# Substitutions in a nanobody against a TIGR02301 family protein

The target is a TIGR02301 family protein from Paradevosia shaoguanensis: MSYPARAVDPLYQPQMERLAEIMGSLYFLEPLCKAGGVDWRAQMEGLISADEPDEDRRQRLAGAFNSGYTSFSRLYQTCTPSASEALTRLLVEAEKTARDVHSRYAE

The starting nanobody, numbered sequentially along its chain, is: QVQLVESGGGLVQAGGSLRLSCGASGTISNINEMGWYRQASGKQRELVASINNNGTTNYADSVKGRFTISRDNAKNTVYLQMNSLKPEDTAVYYCKAFLLTRGSWSDYWGQGTQVTVSS

Structure prediction before any mutation:
């Protein structure tokens, strides 16, 4: 593209948005279930810093994180078995999605 | 904008107690989480305790059982009760507010209050 308009997303943008959403959900769930020591907010900030997105992409990534956080905060007030199960599934999905982002970044 | 004002720091003997307060003012309706961080001389700033709007708390392992965070939502104030203080708790303690907004998030920090625990 000779004129890289702000509308052209990297191939990995959808996966990165999903990863951001998962990180937001984990940021809520891990303290709720007293699991993990990962600072998912710091991980998200590191991801943004490394990717250096334009403002539109950054806003979508931050929005995805916030959506993941707020939707789980509305569903769970305590660490129910369902919340714990979601935590486990999201950790697995985060790993897979991070690998997918890395693979597409190299393209 | 959110402004955070800490109070309650000072000098205390090992085994003693202190209570830190942090009051938030400004556009405070969107604060999702408040907490305390500390920075000892020559070290990086670290989380001490946090509390979100659901009342969920998070504590650093080094302070569990000794420190208690609480929040008075009516006054938009967060407190840190610090019991059984040790010399290694000596640090500048910072209040933080975390806000989630559509398409963004913001951290606001207080200026910090010194806590010194003498042996």
């Amino acid at each position: 593209m000779s004129y890289p308009a702000r509308a052209v997303d990297p191939l990995y943008q959808p996966q990165m948005e999903r990863l951001a959403e998962i990180m937001g959900s984990l940021y809520f769930l891990e303290p709720l279930c007293k699991a993990g020591g990962v600072d998912w907010r710091a991980q998200m900030e590191g991801l943004i810093s490394a990717d250096e997105p334009d403002e539109d992409r950054r806003q979508r990534l931050a929005g995805a994180f916030n959506s993941g956080y707020t939707s789980f905060s509305r569903l769970y007030q305590t660490c129910t078995p369902s919340a714990s199960e979601a935590l486990t599934r999201l950790l697995v999905e985060a790993e897979k999605t991070a690998r997918d982002v890395h693979s597409r970044y190299a393209e | 904008q959110v402004q955070l004002v800490e109070s309650g720091g000072g000098l205390v003997q090992a085994g003693g107690s202190l209570r830190l307060s942090c009051g938030a003012s400004g556009t405070i309706s969107n604060i999702n989480e408040m907490g305390w961080y500390r920075q000892a001389s020559g070290k990086q700033r670290e989380l001490v305790a946090s509390i979100n709007n659901n009342g969920t708390t998070n504590y650093a392992d080094s302070v569990k059982g000794r420190f208690t965070i609480s929040r008075d939502n009516a006054k938009n104030t967060v407190y840190l009760q610090m019991n059984s203080l040790k010399p290694e708790d000596t640090a500048v303690y910072y209040c933080k507010a975390f806000l989630l907004t559509r398409g963004s998030w913001s951290d606001y920090w207080g200026q910090g209050t010194q806590v010194t625990v003498s042996s």

All structures and changes in binding described here are computed predictions, not experimental observations.

## 1. N32I

N32I gives a much higher predicted affinity than the starting design. In CDR1, N32 only grazes target Y69, whereas I32 rests against it, plausibly because a nonpolar side chain suits the aromatic ring. Elsewhere, binder N54 gains a hydrogen bond to target Q77, binder W105 loses contact with target R41, and binder D107 no longer sits near the like charge of target E45. This candidate becomes the baseline.

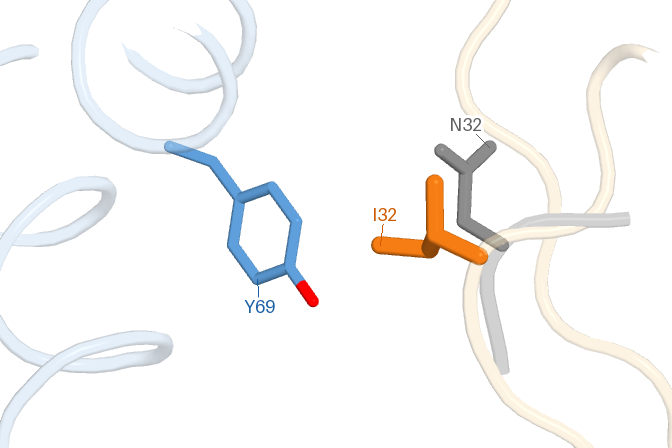
N32I beside target Y69, with the old side chain in gray, the new one in orange and the target in blue. Each close-up shows one of several predicted models, with close polar atoms joined by dashes; some don't hold up in repeat predictions, and the text doesn't count them.

## 2. L100F

With L100F, the nanobody is a far poorer predicted binder, so the baseline stands. L100 in CDR3 lies against target N66 and Y69, while F100 meets target Y27, R41 and F65 in a different binding orientation. The ring may not fit where leucine does.

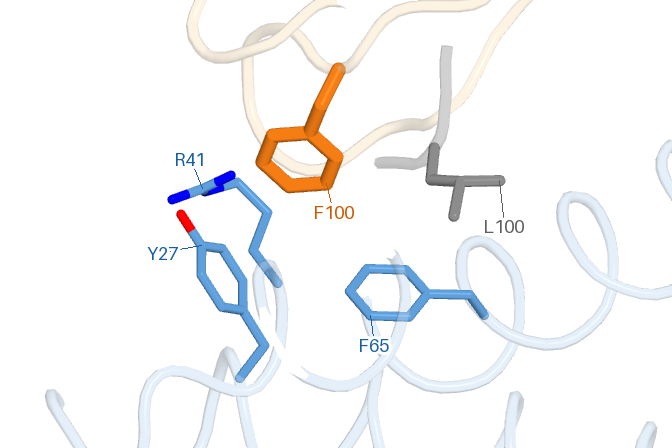
L100F with target Y27, R41 and F65, the old binder superimposed on the new pose.

## 3. N30S/N52Q/L100F

The calculation strongly disfavors N30S/N52Q/L100F, and it is dropped. In the baseline, binder N30 has no stable target contact and N52 only brushes target F28 and Y69. The candidate cannot be placed reliably on the target. L100F is a likely cause, given its result alone, but the effects are not separated.

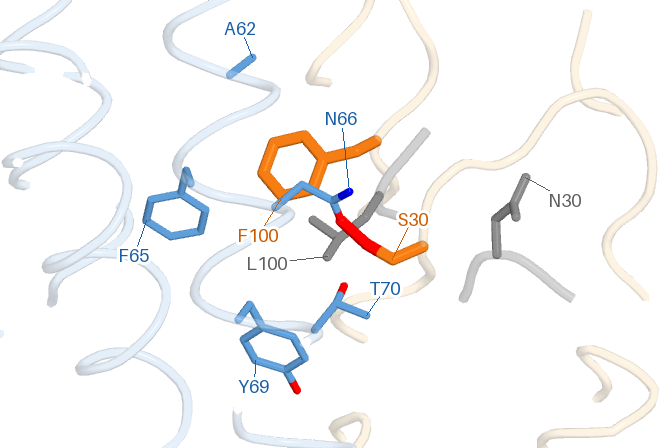
L100F and N30S with target A62, F65, N66, Y69 and T70.

## 4. N54S

N54S lowers predicted affinity and is not kept. N54 in CDR2 leans on target F28 and hydrogen-bonds to target Q77 and the backbone of target Y76. Serine seems too short to reach these partners and merely skims target L32.

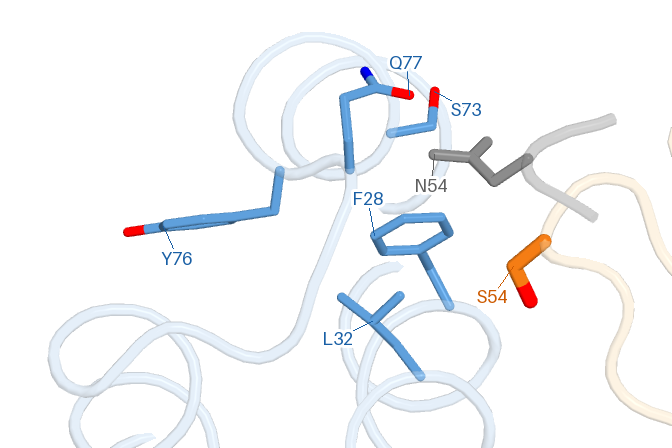
N54S with target F28, L32, S73, Y76 and Q77.

## 5. T101R

T101R comes out ahead in the prediction and joins N32I in the baseline. Both residues at this CDR3 position hydrogen-bond to target N66 through their backbone, so the contacts do not explain the gain.

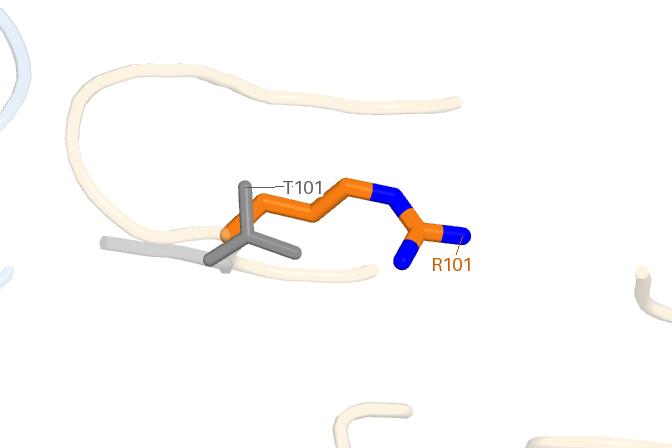
T101R, with no target residue near enough to be drawn.

## 6. N52Q/T56S/L100F

N52Q/T56S/L100F falls far behind in the prediction, leaving the baseline unchanged. It alters two CDR2 residues, including T56 beside target P31, along with the leucine against target N66 and Y69. No dependable binding arrangement emerges, and L100F again obscures what its companions do.

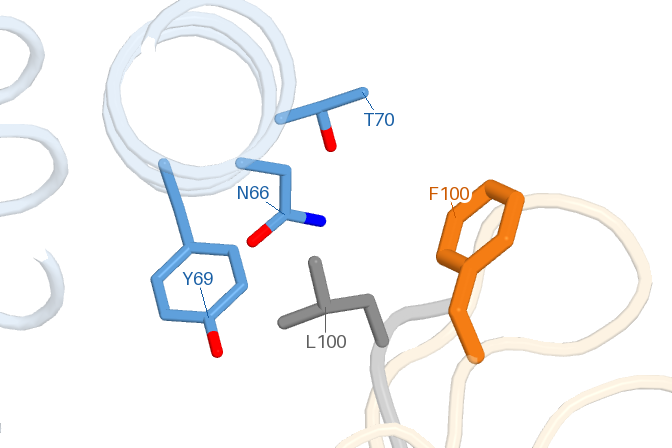
L100F with target N66, Y69 and T70, the candidate superimposed on the earlier design's pose.

## 7. I32L/R101V/S104N

Predicted affinity is much lower for I32L/R101V/S104N, which is set aside. The nanobody shifts, and its residue 32 leaves target Y69 for target E45 and I48. Binder R101 and S104 both make backbone hydrogen bonds to target N66, whereas V101 has no lasting contact and N104 simply lies against N66. Hydrogen bonds from binder N54 and W105 also disappear. No single substitution can be blamed.

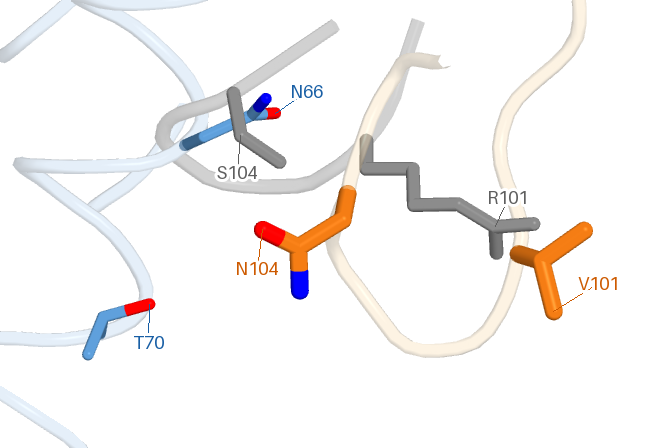
S104N and R101V with target N66 and T70, the old binder superimposed on the new pose.

## 8. T56S

T56S alone is disfavored by the calculation, and the baseline holds. Serine still touches target P31, but binder N54 loses its hydrogen bonds to the backbone of target S73 and Y76. Threonine's extra methyl group may help position the loop.

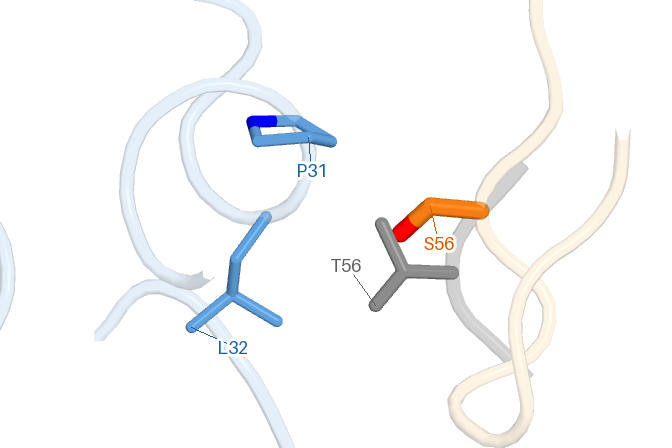
T56S with target P31 and L32.

## 9. L100F

L100F, now on the baseline containing R101, gives a far poorer predicted binder and is discarded. Leucine's contacts with target N66 and Y69 give way to a complex that cannot be modelled confidently, again suggesting a poor fit for the ring.

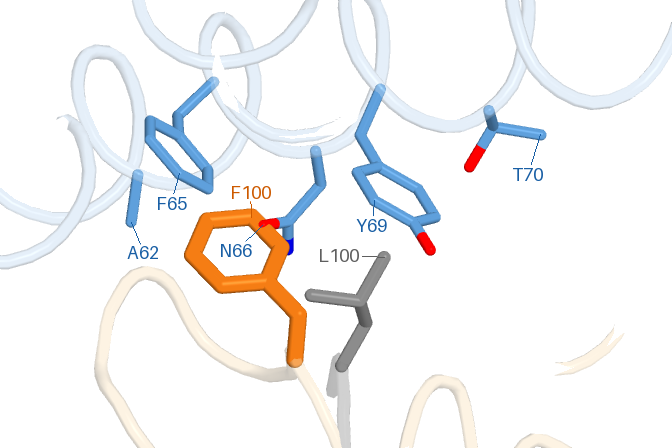
L100F with target A62, F65, N66, Y69 and T70, the candidate overlaid on the earlier design's pose.

## 10. N52Q/T56S/L99E

N52Q/T56S/L99E has higher predicted affinity, and all three substitutions enter the baseline. Where N52 hardly reaches the target, the longer Q52 hydrogen-bonds to the backbone of target Y27 and to target Y69, against which it also rests. Binder S56 stays on target P31, and neither L99 nor E99 makes a steady contact. Binder N54 loses its contact with target F28 and its bonds to the backbone of target S73 and Y76. The glutamine's new contacts could explain the gain, though this candidate does not isolate them.

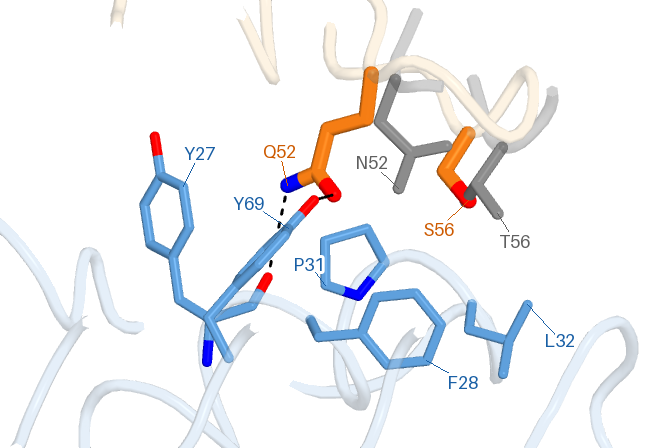
N52Q and T56S with target Y27, F28, P31, L32 and Y69.

## 11. F98R

F98R is strongly disfavored by the calculation and is not adopted. F98 in CDR3 sits against target Y27 and R41, and with arginine there the nanobody finds no reliable placement. Removing an aromatic surface and putting a positive charge beside target R41 may both contribute.

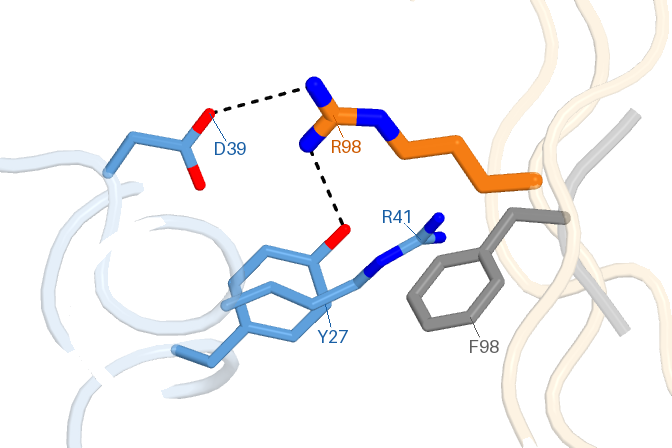
F98R with target Y27, D39 and R41.

## 12. I32F

I32F makes a much poorer predicted binder, so isoleucine stays. I32 fits against target Y69, but the F32 complex is too uncertain to show contacts. Being nonpolar is apparently not enough here, and the ring may be too bulky.

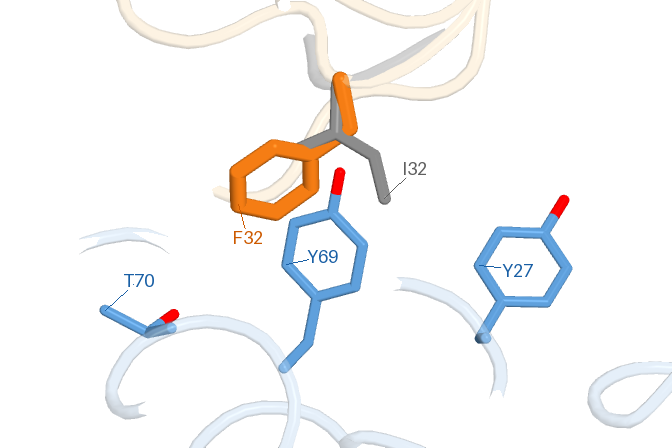
I32F with target Y27, Y69 and T70, the candidate overlaid on the earlier design's pose.

## 13. D107G

Predicted affinity drops sharply with D107G, and the baseline is retained. D107 in CDR3 forms a salt bridge with target R41, while the glycine candidate has no well-defined binding mode. Glycine removes the charge and may also loosen the loop.

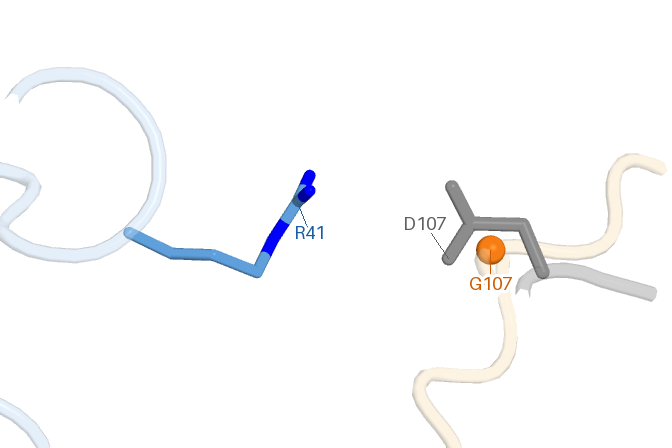
D107G with target R41.

## 14. I32L

I32L comes out far behind in the prediction and is dropped. Leucine matches isoleucine in size, yet replacing this partner of target Y69 leaves no trustworthy model of the complex. Shape probably matters, since isoleucine branches closer to the backbone.

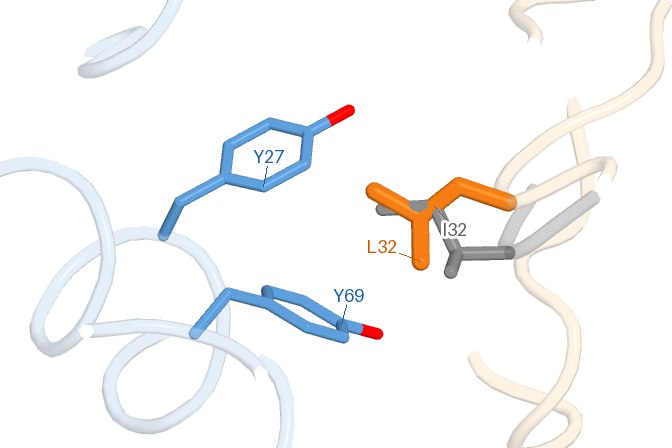
I32L with target Y27 and Y69.

## 15. Q52R/S56T/R101T

Q52R/S56T/R101T is a poorer predicted binder and is not carried forward. R52 keeps the bond to the backbone of target Y27 and adds hydrogen bonding and packing with that residue, but gives up target Y69. Binder E33 stops packing against Y27, while T56 and T101 preserve their positions' contacts. Because R101T undoes an earlier gain, the loss cannot be assigned to R52 alone.

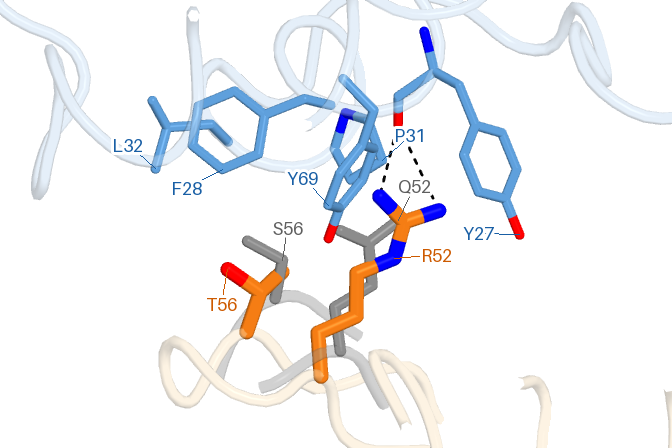
Q52R and S56T with target Y27, F28, P31, L32 and Y69.

## 16. L100T

The calculation disfavors L100T, so leucine remains. Threonine keeps the contact with target N66 but loses target Y69, probably because it is shorter and offers less nonpolar surface.

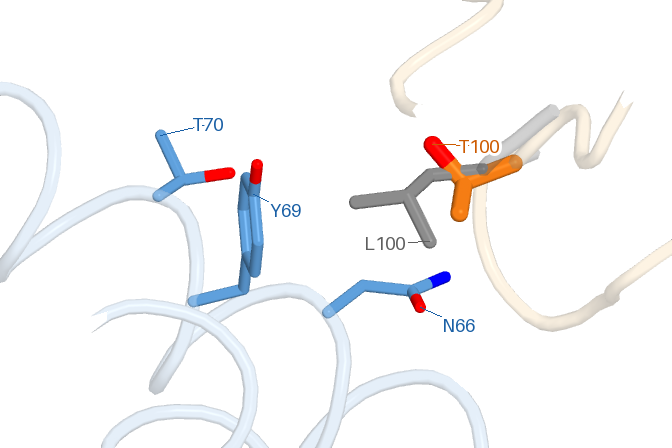
L100T with target N66, Y69 and T70.

## 17. Q52T

With Q52T, predicted affinity is lower and the baseline stands. Threonine loses glutamine's hydrogen bonds to target Y27 and Y69 and only grazes target P31. Binder S56 gains a bond to the P31 backbone, while binder E33 no longer lies against Y27. This single substitution suggests that glutamine's reach matters.

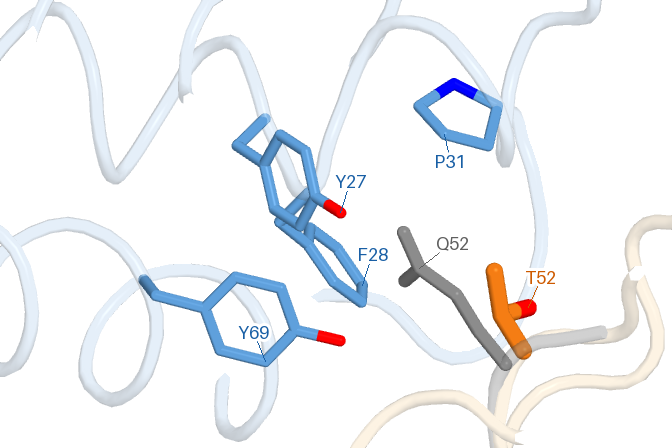
Q52T with target Y27, F28, P31 and Y69.

## 18. L100Y

L100Y ends up far behind in the prediction and is set aside. With tyrosine replacing the leucine against target N66 and Y69, no convincing complex is found. Like phenylalanine, it may be too large and rigid for the site.

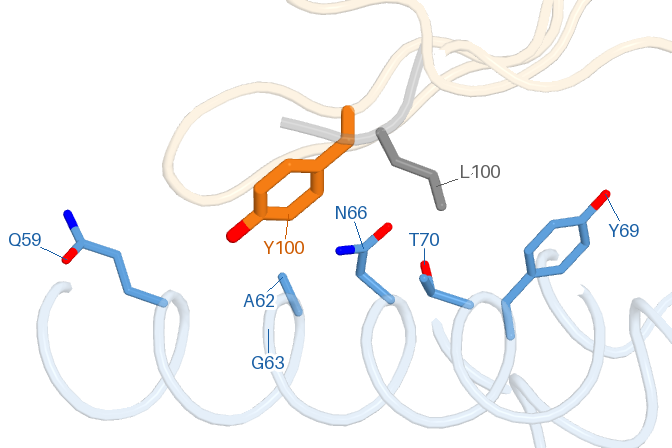
L100Y with target Q59, A62, G63, N66, Y69 and T70.

## 19. E33R

E33R has much lower predicted affinity and is not kept. E33 in CDR1 hydrogen-bonds to target Y27 and lies against it, whereas the arginine candidate cannot be positioned with confidence. Exchanging a negative hydrogen-bond acceptor for a longer, positive donor probably disrupts that pairing.

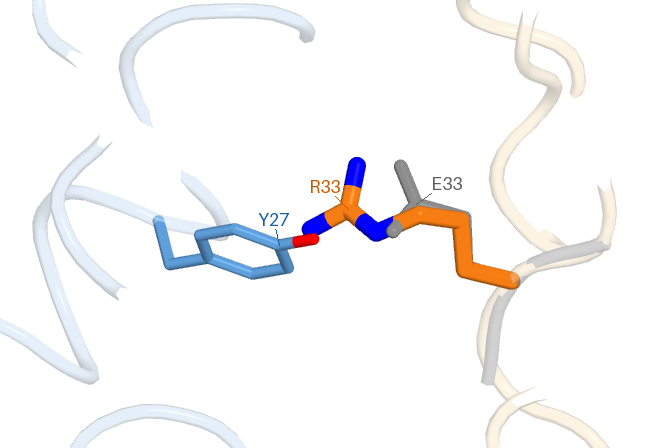
E33R with target Y27, the candidate overlaid on the earlier design's pose.

## What this target wants from a binder

The best design is candidate 10, which carries N32I/N52Q/T56S/L99E/T101R. It is a far better predicted binder than the starting nanobody, and its interface is modelled with confidence.

Its sequence is: QVQLVESGGGLVQAGGSLRLSCGASGTISNIIEMGWYRQASGKQRELVASIQNNGSTNYADSVKGRFTISRDNAKNTVYLQMNSLKPEDTAVYYCKAFELRRGSWSDYWGQGTQVTVSS

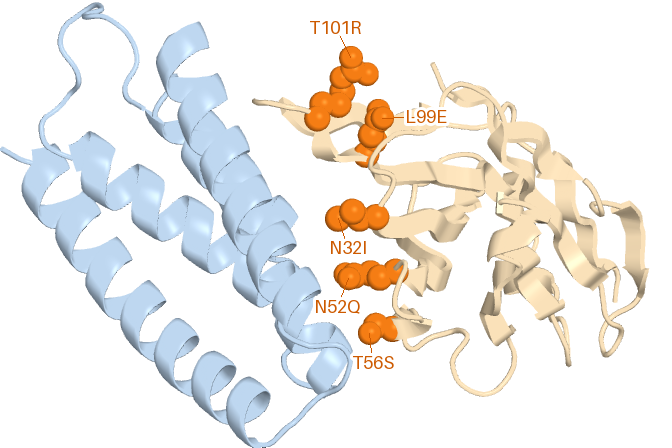
The final complex, with the target in pale blue, the binder in pale orange and side chains that differ from the start as orange spheres.

Around target Y27 and Y69, the predictions favor closely fitted side chains. Against Y69, they favor isoleucine at binder position 32 and leucine at 100. Beside Y27, they favor glutamate at 33 and phenylalanine at 98, with glutamine at 52 reaching both tyrosines. An acidic residue at binder position 107 suits target R41.

Binder W105 covers target M44, E45, I48, A62 and F65, and joins the backbones of binder R101 and S104 in hydrogen-bonding to target N66, although no candidate tests replacing the tryptophan. Arginine is favored over threonine at 101 for reasons the contacts do not reveal. Binder S56 and E99 have no demonstrated benefit of their own, and T56S alone is disfavored.

The predictions argue against aromatic rings at binder positions 32 and 100, and even against leucine at 32. They also disfavor arginine at 33 or 98, threonine at 52 or 100, serine at 54 in the background tested, and removing the salt bridge to target R41.